Fitting an antibody to an acidic site on a Dyella CdiI protein

A site that sets clustered carboxylates beside an arginine, aromatic rings and a glycine-containing helix asks a binder to match charge and shape at once. Here the target was a CdiI immunity protein domain-containing protein from Dyella, and the binder an antibody Fv. All structures and outcomes were computed, and none was measured experimentally.

Target sequence: MGRLDQFFGGYFHQDWSEDDSSWQAVVWRYRADGMGAEAGLVAEEIVQLINRNPDDDSLAAKLNQLGCFYWPGAKDLYRAWLFEVADALR

Starting design: VH: QVQLVQSGAEVAKPGTSVKLSCKASGYTFPNDRTQWVKQRPGQGLEWIGTIRLSDGKTGYAQKFQGKATLTADKSSKTVYMHLSSLASEDSAVYYCARSVYQGGGLRYYWGQGTSVTVSS VL: DIVMTQSHLSMSTSLGDPVSITCKASQDIGNRLAWYQQKPGQSPRRLIYSASKRDIGVPDRFTGSGAGTDFTFTISSVQAEDLAVYYCQQHFERPRTFGGGTKLEIK

This is the structural model for those sequences.
């Protein structure tokens, strides 16, 4: 299982919002769960994911494949959100 | 592949307690949740509660408050359910289940179930 | 607690026929609904999640639809191995309640 599968599928699963009040809280808990050593690598892979998917539809489809249930309100908001996530992981 | 193995059948007297276990084999996340479900003979499924492995945070159905207590051991990847003050209505099969995200889909892995029989 | 109601305790069908099982929630749960199959003597198996998404390895004949309070689970062409009890479960909030189950029988 890859790092992005573990991050998005493991922490932004279908029930993510029942455990945490915001996506920032999810990212904080990811680091607190002892994943701090992985966090920088996940951030790098998120940036690579963004670069490999310049089209908003393909980016959203890839996040769905990774098991991400976070919804930013529109497909074209995922890109900005992912940069914020990568920054929060650093 | 994740596999959940539950402890063996229990026969217990009324008023006593039992502790059931559910051990995961294979890869697990700290953030994984394990849910517990009760099924009395010939009856439907009843949600008991849930526990998160990473911090032991629990949630219970009100009916099971005080009856069931969930704990987790991160190092052994094992979740426990303690059933107290056993009565005949506690005779049932108890399942553990865990959700895992794999390749764009949510998978549920179920244990084989543990039969608890409360008899005098 | 959210009450999940499956109005039919059992349904009879013939091999090859379609069958639909309904589930009603006592409040709007969006698409946060799953369908489970439990064959005699076995642990439950999830077939559908998020109202309409099939789990990996679940045959195409199993489908789900609906949103809000009214949900439908359909087997397009019933096979002998589909003899089971089918449960809905909501994942909208805790406790994550199940419906009472609908037993599928073959005529």
């Amino acid at each position: 299982m890859g790092r992005l599968d573990q991050f998005f599928g493991g922490y932004f699963h279908q029930d993510w919002s029942e455990d945490d009040s915001s996506w920032q809280a999810v990212v904080w808990r990811y680091r607190a769960d002892g994943m701090g050593a992985e966090a920088g690598l996940v951030a790098e892979e998120i940036v690579q994911l963004i670069n490999r998917n310049p089209d908003d539809d393909s980016l959203a489809a890839k996040l769905n494949q990774l098991g991400c249930f976070y919804w930013p309100g529109a497909k074209d908001l995922y890109r900005a959100w992912l940069f914020e996530v990568a920054d929060a992981l650093r | 592949q994740v596999q959940l193995v539950q402890s063996g059948a229990e026969v217990a007297k009324p008023g006593t307690s039992v502790k059931l276990s559910c051990k995961a084999s294979g890869y697990t996340f700290p953030n994984d949740r394990t849910q517990w479900v009760k099924q009395r003979p010939g009856q439907g499924l009843e949600w008991i509660g849930t526990i998160r492995l990473s911090d032991g945070k629990t949630g219970y159905a009100q009916k099971f408050q005080g009856k069931a207590t969930l704990t987790a051991d991160k190092s052994s990847k094992t979740v426990y359910m303690h059933l107290s003050s056993l009565a005949s209505e506690d005779s049932a099969v108890y399942y553990c289940a865990r959700s895992v995200y794999q390749g764009g889909g949510l998978r549920y892995y179920w244990g084989q179930g543990t039969s608890v029989t409360v008899s005098s | 607690d959210i009450v999940m109601t499956q109005s039919h305790l059992s349904m009879s069908t013939s091999l090859g026929d379609p069958v639909s099982i309904t589930c009603k929630a006592s409040q709007d749960i969006g698409n946060r609904l799953a369908w489970y199959q439990q064959k005699p003597g076995q642990s439950p198996r999830r077939l559908i999640y998020s109202a309409s998404k099939r789990d990996i390895g679940v045959p195409d004949r199993f489908t789900g639809s609906g949103a809000g309070t009214d949900f439908t689970f359909t087997i397009s062409s019933v096979q002998a191995e589909d003899l089971a009890v089918y449960y809905c479960q909501q994942h909208f909030e805790r406790p994550r309640t199940f419906g009472g189950g609908t037993k599928l029988e073959i005529k």

Numbering runs sequentially along each chain and follows no antibody scheme. Initially, heavy-chain Phe29 lay against target Met1, Gln6 and Gly10, while arginines from both chains paired with the acidic cluster of Asp15, Glu18 and Asp19.

The first candidate combined heavy-chain N31R with light-chain K53N and R96K, and its predicted binding was far stronger than the start's. Heavy-chain Asn31 had hydrogen-bonded to target Gly10 and Arg29. In a shifted pose, the arginine made a backbone hydrogen bond to target His13 and salt bridges to Asp19 and Asp33, plausibly offsetting its proximity to Arg29. Light-chain Asn53 gained a hydrogen bond to target Asn64, and R96K preserved the existing salt bridges. All three mutations were carried forward as the current lead.

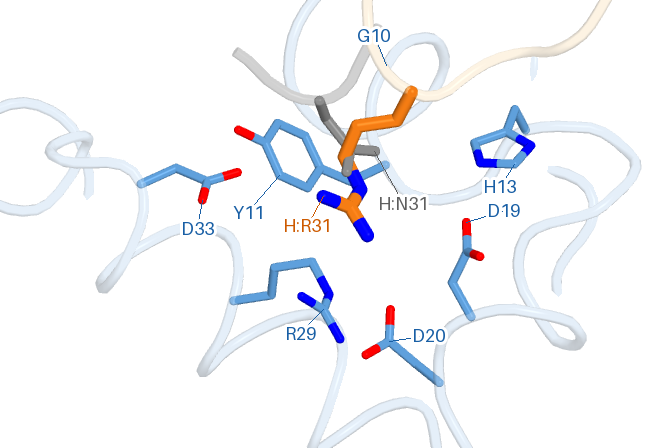
Heavy-chain N31R, with the old side chain gray, the new one orange and target residues blue, including His13, Asp19, Arg29 and Asp33. In every panel, a dashed line is a polar contact in that particular model; the text follows the consensus of the predictions, so the two can differ.

For target binding, heavy-chain R31N, D32S and Y101F together were predicted to be very detrimental. The reversion gave up the arginine's salt bridges, and Ser32 lost the aspartate's packing against target His13. The pose moved, and broader contact between heavy-chain Phe101 and the target helix apparently could not compensate.

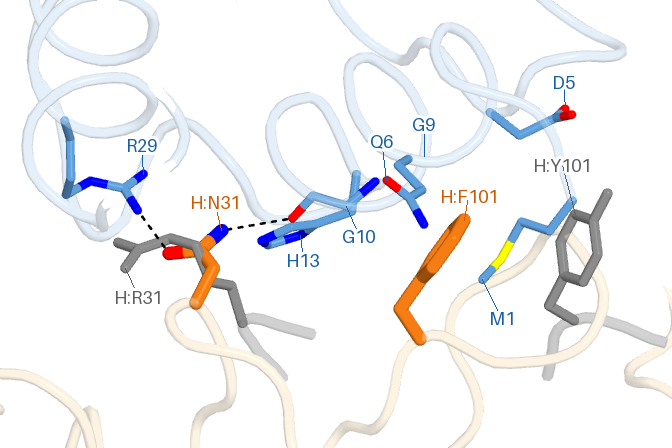
Heavy-chain R31N and Y101F with target Met1, Asp5, Gly10, His13 and Arg29.

When heavy-chain D32N and R52Y and light-chain S50R entered the current lead, modelled binding declined sharply. Heavy-chain Arg52 had formed a salt bridge with target Asp19, which tyrosine cannot do. The candidate could not be placed reliably, however, so that explanation remained conjecture.

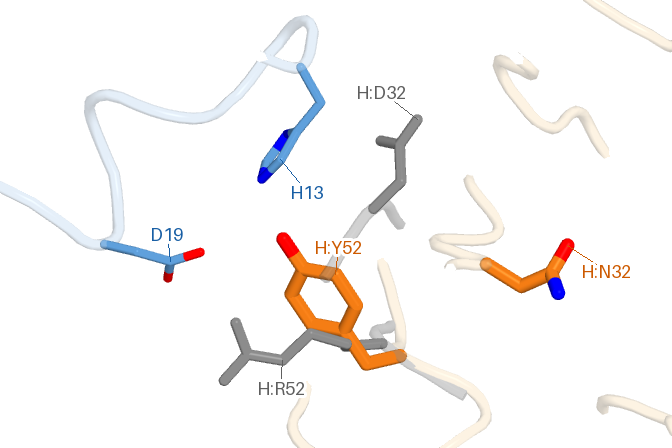
Heavy-chain R52Y and D32N, overlaid on the earlier pose, with target His13 and Asp19.

Heavy-chain Y108I with light-chain R32L and H91L gave far weaker predicted binding than the current lead. Light-chain Arg32 had hydrogen-bonded to the backbone of target Gln14 and Phe69, and light-chain His91 had rested against both residues. Leucine side chains offer no hydrogen bonds, a possible cause, though no dependable structure emerged.

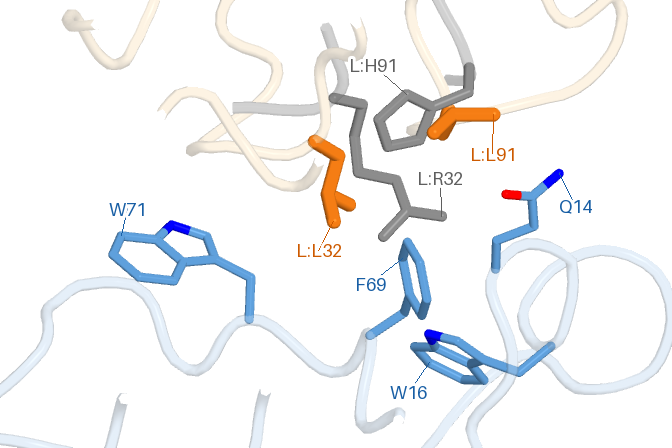
Light-chain R32L and H91L with target Gln14, Trp16, Phe69 and Trp71.

In terms of computed binding, heavy-chain R33Y with light-chain R32K was beneficial. The tyrosine exchanged a salt bridge to target Asp19 for a hydrogen bond and packed against His13, Asp15 and Asp19, suggesting that a ring with a polar tip suited this spot. The lysine kept the bond to the target's Phe69 backbone but lost that to Gln14. Light-chain salt bridges to target Glu18 disappeared, with light-chain Arg94 turning to Asp15. Both mutations joined the current lead.

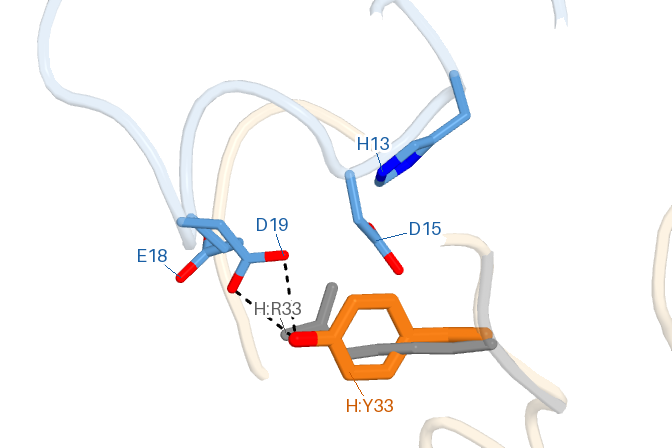
Heavy-chain R33Y with target His13, Asp15, Glu18 and Asp19.

With heavy-chain Y27W and Y101D and light-chain F92V introduced, expected binding fell steeply. Heavy-chain Tyr101 had lain against target Met1 and Asp5, so aspartate would remove a ring and could bring like charges together. The binding geometry was too uncertain to confirm this.

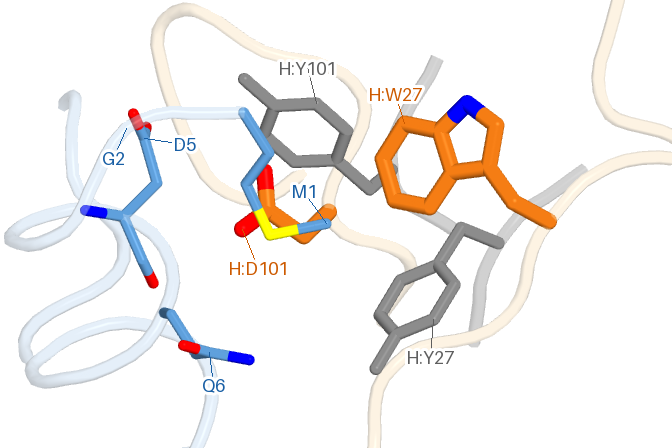
Heavy-chain Y101D and Y27W, superimposed on the earlier pose, with target Met1, Asp5 and Gln6.

Against the current lead, heavy-chain R31D with light-chain N31I and K32I was predicted to bind much more weakly. The heavy-chain arginine had engaged target Tyr11, His13, Arg29 and Asp33, whereas aspartate only grazed His13. Light-chain Ile31 still met target Trp71, but K32I removed the bond to the Phe69 backbone, so both chains probably contributed.

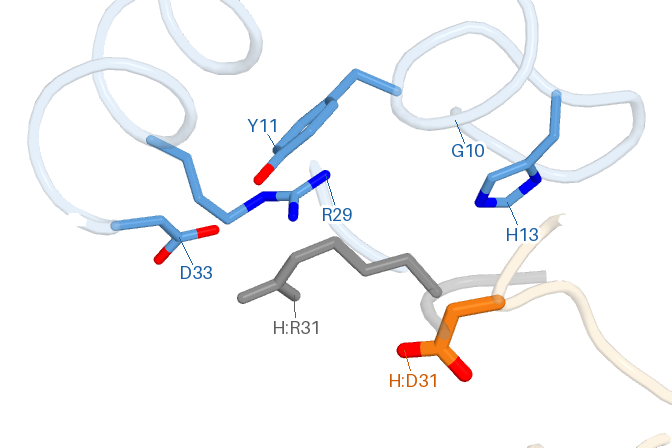
Heavy-chain R31D with target Tyr11, His13, Arg29 and Asp33.

As far as modelled binding went, heavy-chain F29M, D32N and Y33I were strongly detrimental. Methionine reached the same target residues as phenylalanine, but the asparagine let go of target His13. The isoleucine kept only His13, losing the tyrosine's contacts with Asp15 and Asp19. A looser fit around the acidic cluster seemed a likely cause.

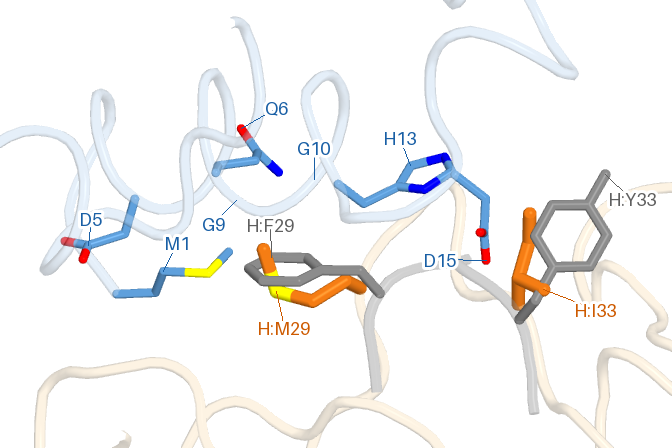
Heavy-chain F29M and Y33I with target Met1, Gln6, Gly10, His13 and Asp15.

When heavy-chain F29I and light-chain N31E were introduced, predicted binding dropped markedly. The isoleucine lost contact with target Gln6, while the glutamate still lay against target Trp71. A branched side chain may fit the helix less well than a flat ring, but these modest contact changes did not account for the size of the drop.

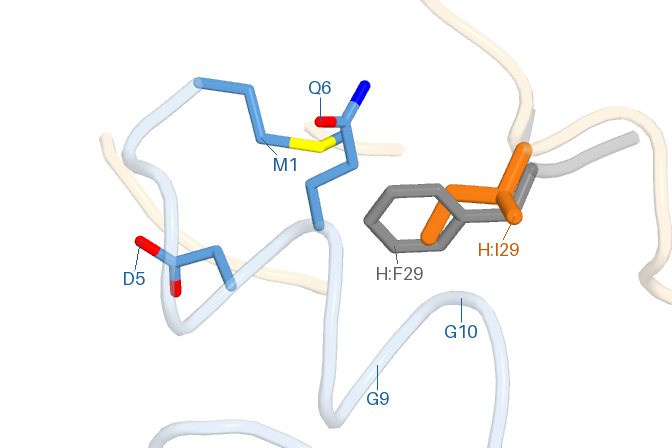
Heavy-chain F29I with target Met1, Gln6, Gly9 and Gly10.

Heavy-chain Y108H with light-chain Y49F was computed to bind more weakly than the current lead. The histidine merely brushed target Gln14. The phenylalanine packed against target Asn64 and Phe69 but lacked the tyrosine's hydrogen bond to the Asn64 backbone, suggesting that a polar group mattered there.

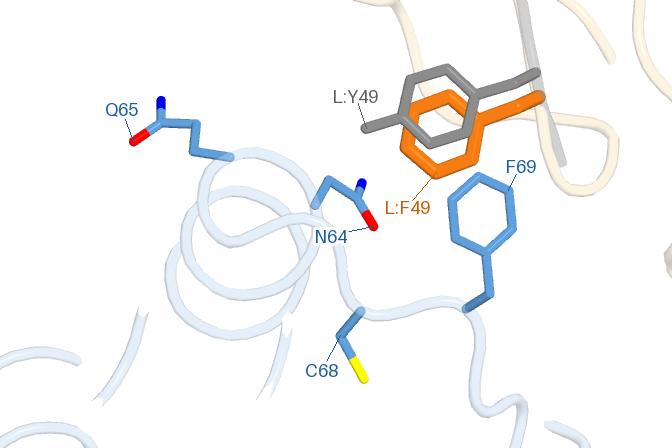
Light-chain Y49F with target Asn64, Gln65, Cys68 and Phe69.

For expected binding, heavy-chain F29L and L106P with light-chain S50N were highly detrimental. Leucine, like isoleucine before it, lost target Gln6. The proline settled against target Leu66 and the asparagine hydrogen-bonded to the Phe69 backbone, but losing the aromatic ring or constraining the loop with proline may have outweighed those gains.

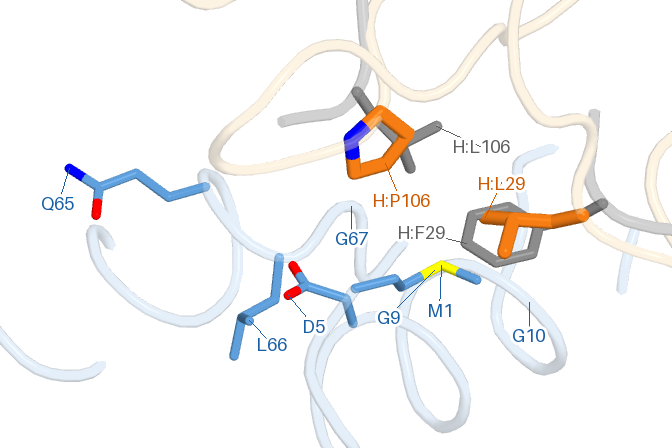
Heavy-chain F29L and L106P with target Met1, Gly9, Gly10, Leu66 and Gly67.

On adding heavy-chain Y33I with light-chain H91D and R94K, modelled binding declined greatly. Isoleucine again forfeited the hydrogen bond to target Asp19. The new aspartate bonded to target Gln14 but sat near Asp15, while the lysine paired with Glu18 in place of Asp15. Charge repulsion probably compounded the lost packing.

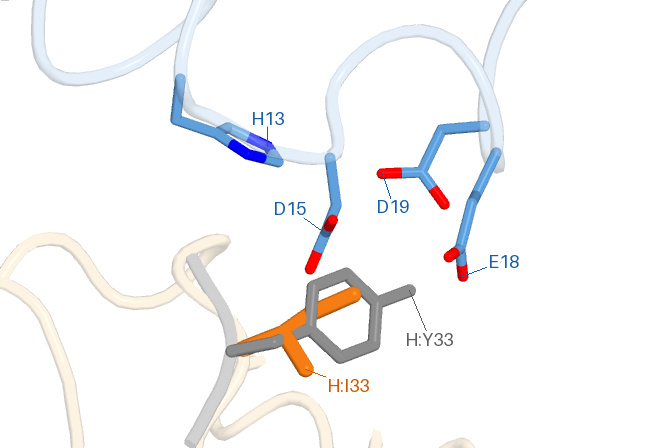
Heavy-chain Y33I with target His13, Asp15, Glu18 and Asp19.

Heavy-chain R31N and Y101F with light-chain K32R were about equivalent to the current lead in predicted binding. The asparagine retained only the backbone hydrogen bond to target His13, and the other two positions kept their contacts. Heavy-chain Arg31 thus appeared dispensable in this setting. This design differed from the second candidate only in having heavy-chain Asp32 and Tyr33, pointing to one or both as important.

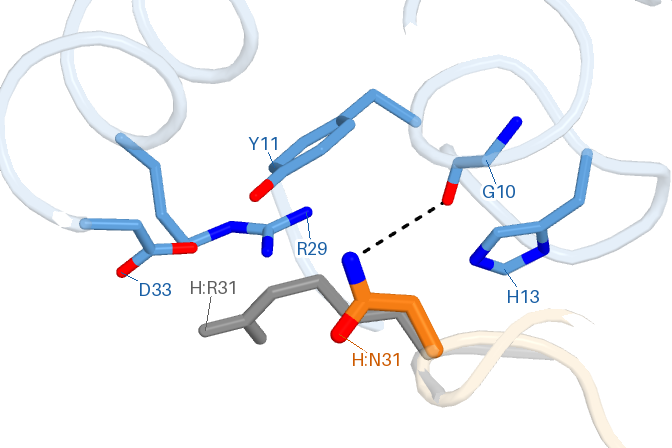
Heavy-chain R31N with target Tyr11, His13, Arg29 and Asp33.

Heavy-chain Y27L, D32I and R52G were very detrimental to computed binding. The leucine and isoleucine preserved contact with target Met1 and His13, respectively, but glycine abolished a salt bridge to Asp19. That was the clearest loss, although the replaced aspartate may also have supported its own loop.

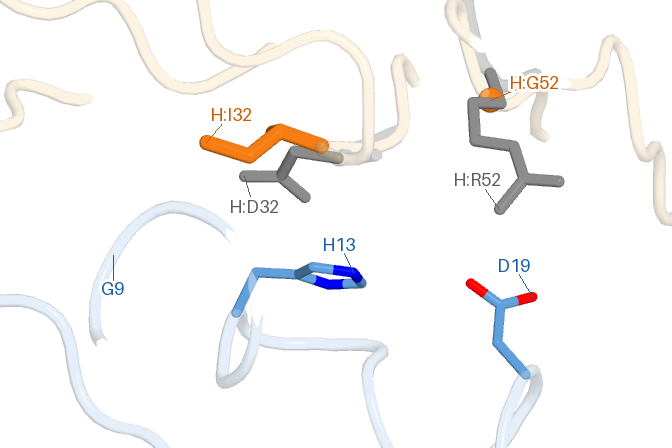
Heavy-chain D32I and R52G with target Gly9, His13 and Asp19.

When heavy-chain Y101F and light-chain G30S and Y49N were introduced, predicted binding improved. The phenylalanine stayed against target Met1 and Asp5, and the serine just reached Trp71. Light-chain Asn49 hydrogen-bonded to target Asn64 and kept the packing against Phe69. Light-chain Arg54 gained a backbone hydrogen bond to Asn64 as light-chain Asn53 lost its bond. Light-chain salt bridges to target Glu18 also returned, though they had done so in weaker candidates too. No mutation could be credited alone, and all three were kept.

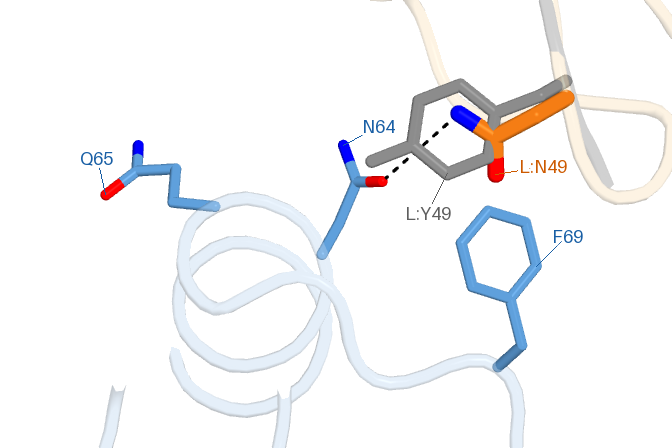
Light-chain Y49N with target Asn64, Gln65 and Phe69.

That candidate was the best overall, with a confidently modelled interface and far stronger predicted binding than the start. It carried heavy-chain N31R, R33Y and Y101F and light-chain G30S, R32K, Y49N, K53N and R96K.

Final design: VH: QVQLVQSGAEVAKPGTSVKLSCKASGYTFPRDYTQWVKQRPGQGLEWIGTIRLSDGKTGYAQKFQGKATLTADKSSKTVYMHLSSLASEDSAVYYCARSVFQGGGLRYYWGQGTSVTVSS VL: DIVMTQSHLSMSTSLGDPVSITCKASQDISNKLAWYQQKPGQSPRRLINSASNRDIGVPDRFTGSGAGTDFTFTISSVQAEDLAVYYCQQHFERPKTFGGGTKLEIK

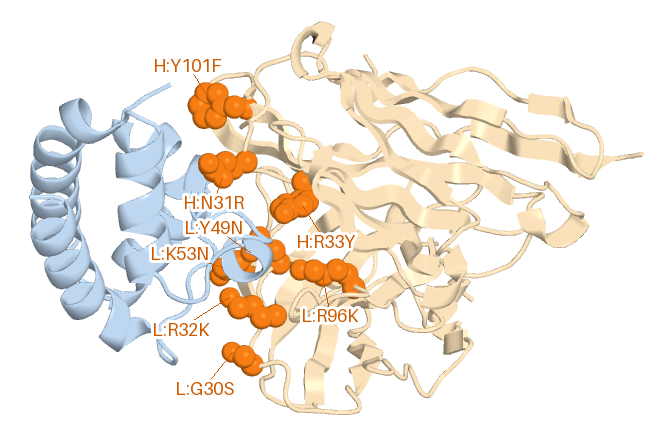
The final complex, with the target pale blue, the binder pale orange and side chains changed from the start as orange spheres.

Because mutations came in groups, each position's preference is an inference. On the heavy chain, the predictions favored Phe29 over the target's helix glycines, an aromatic residue at 101 beside Met1 and Asp5, Asp32 and Tyr33 around target His13, and Arg52 facing target Asp19. Position 31 accommodated arginine or, in a suitable setting, asparagine.

On the light chain, they favored cations at 94 and 96 facing the acidic cluster, lysine or arginine at 32 for the target's Phe69 backbone, His91 against target Gln14 and Phe69, and a hydrogen-bonding side chain at 49 for target Asn64. They disfavored aliphatic replacements for the rings at heavy-chain 29 and 33, removal of the light-chain hydrogen-bond donors at 32 and 49, and new carboxylates at heavy-chain 31 or 101 or light-chain 91, all near the target's own acids.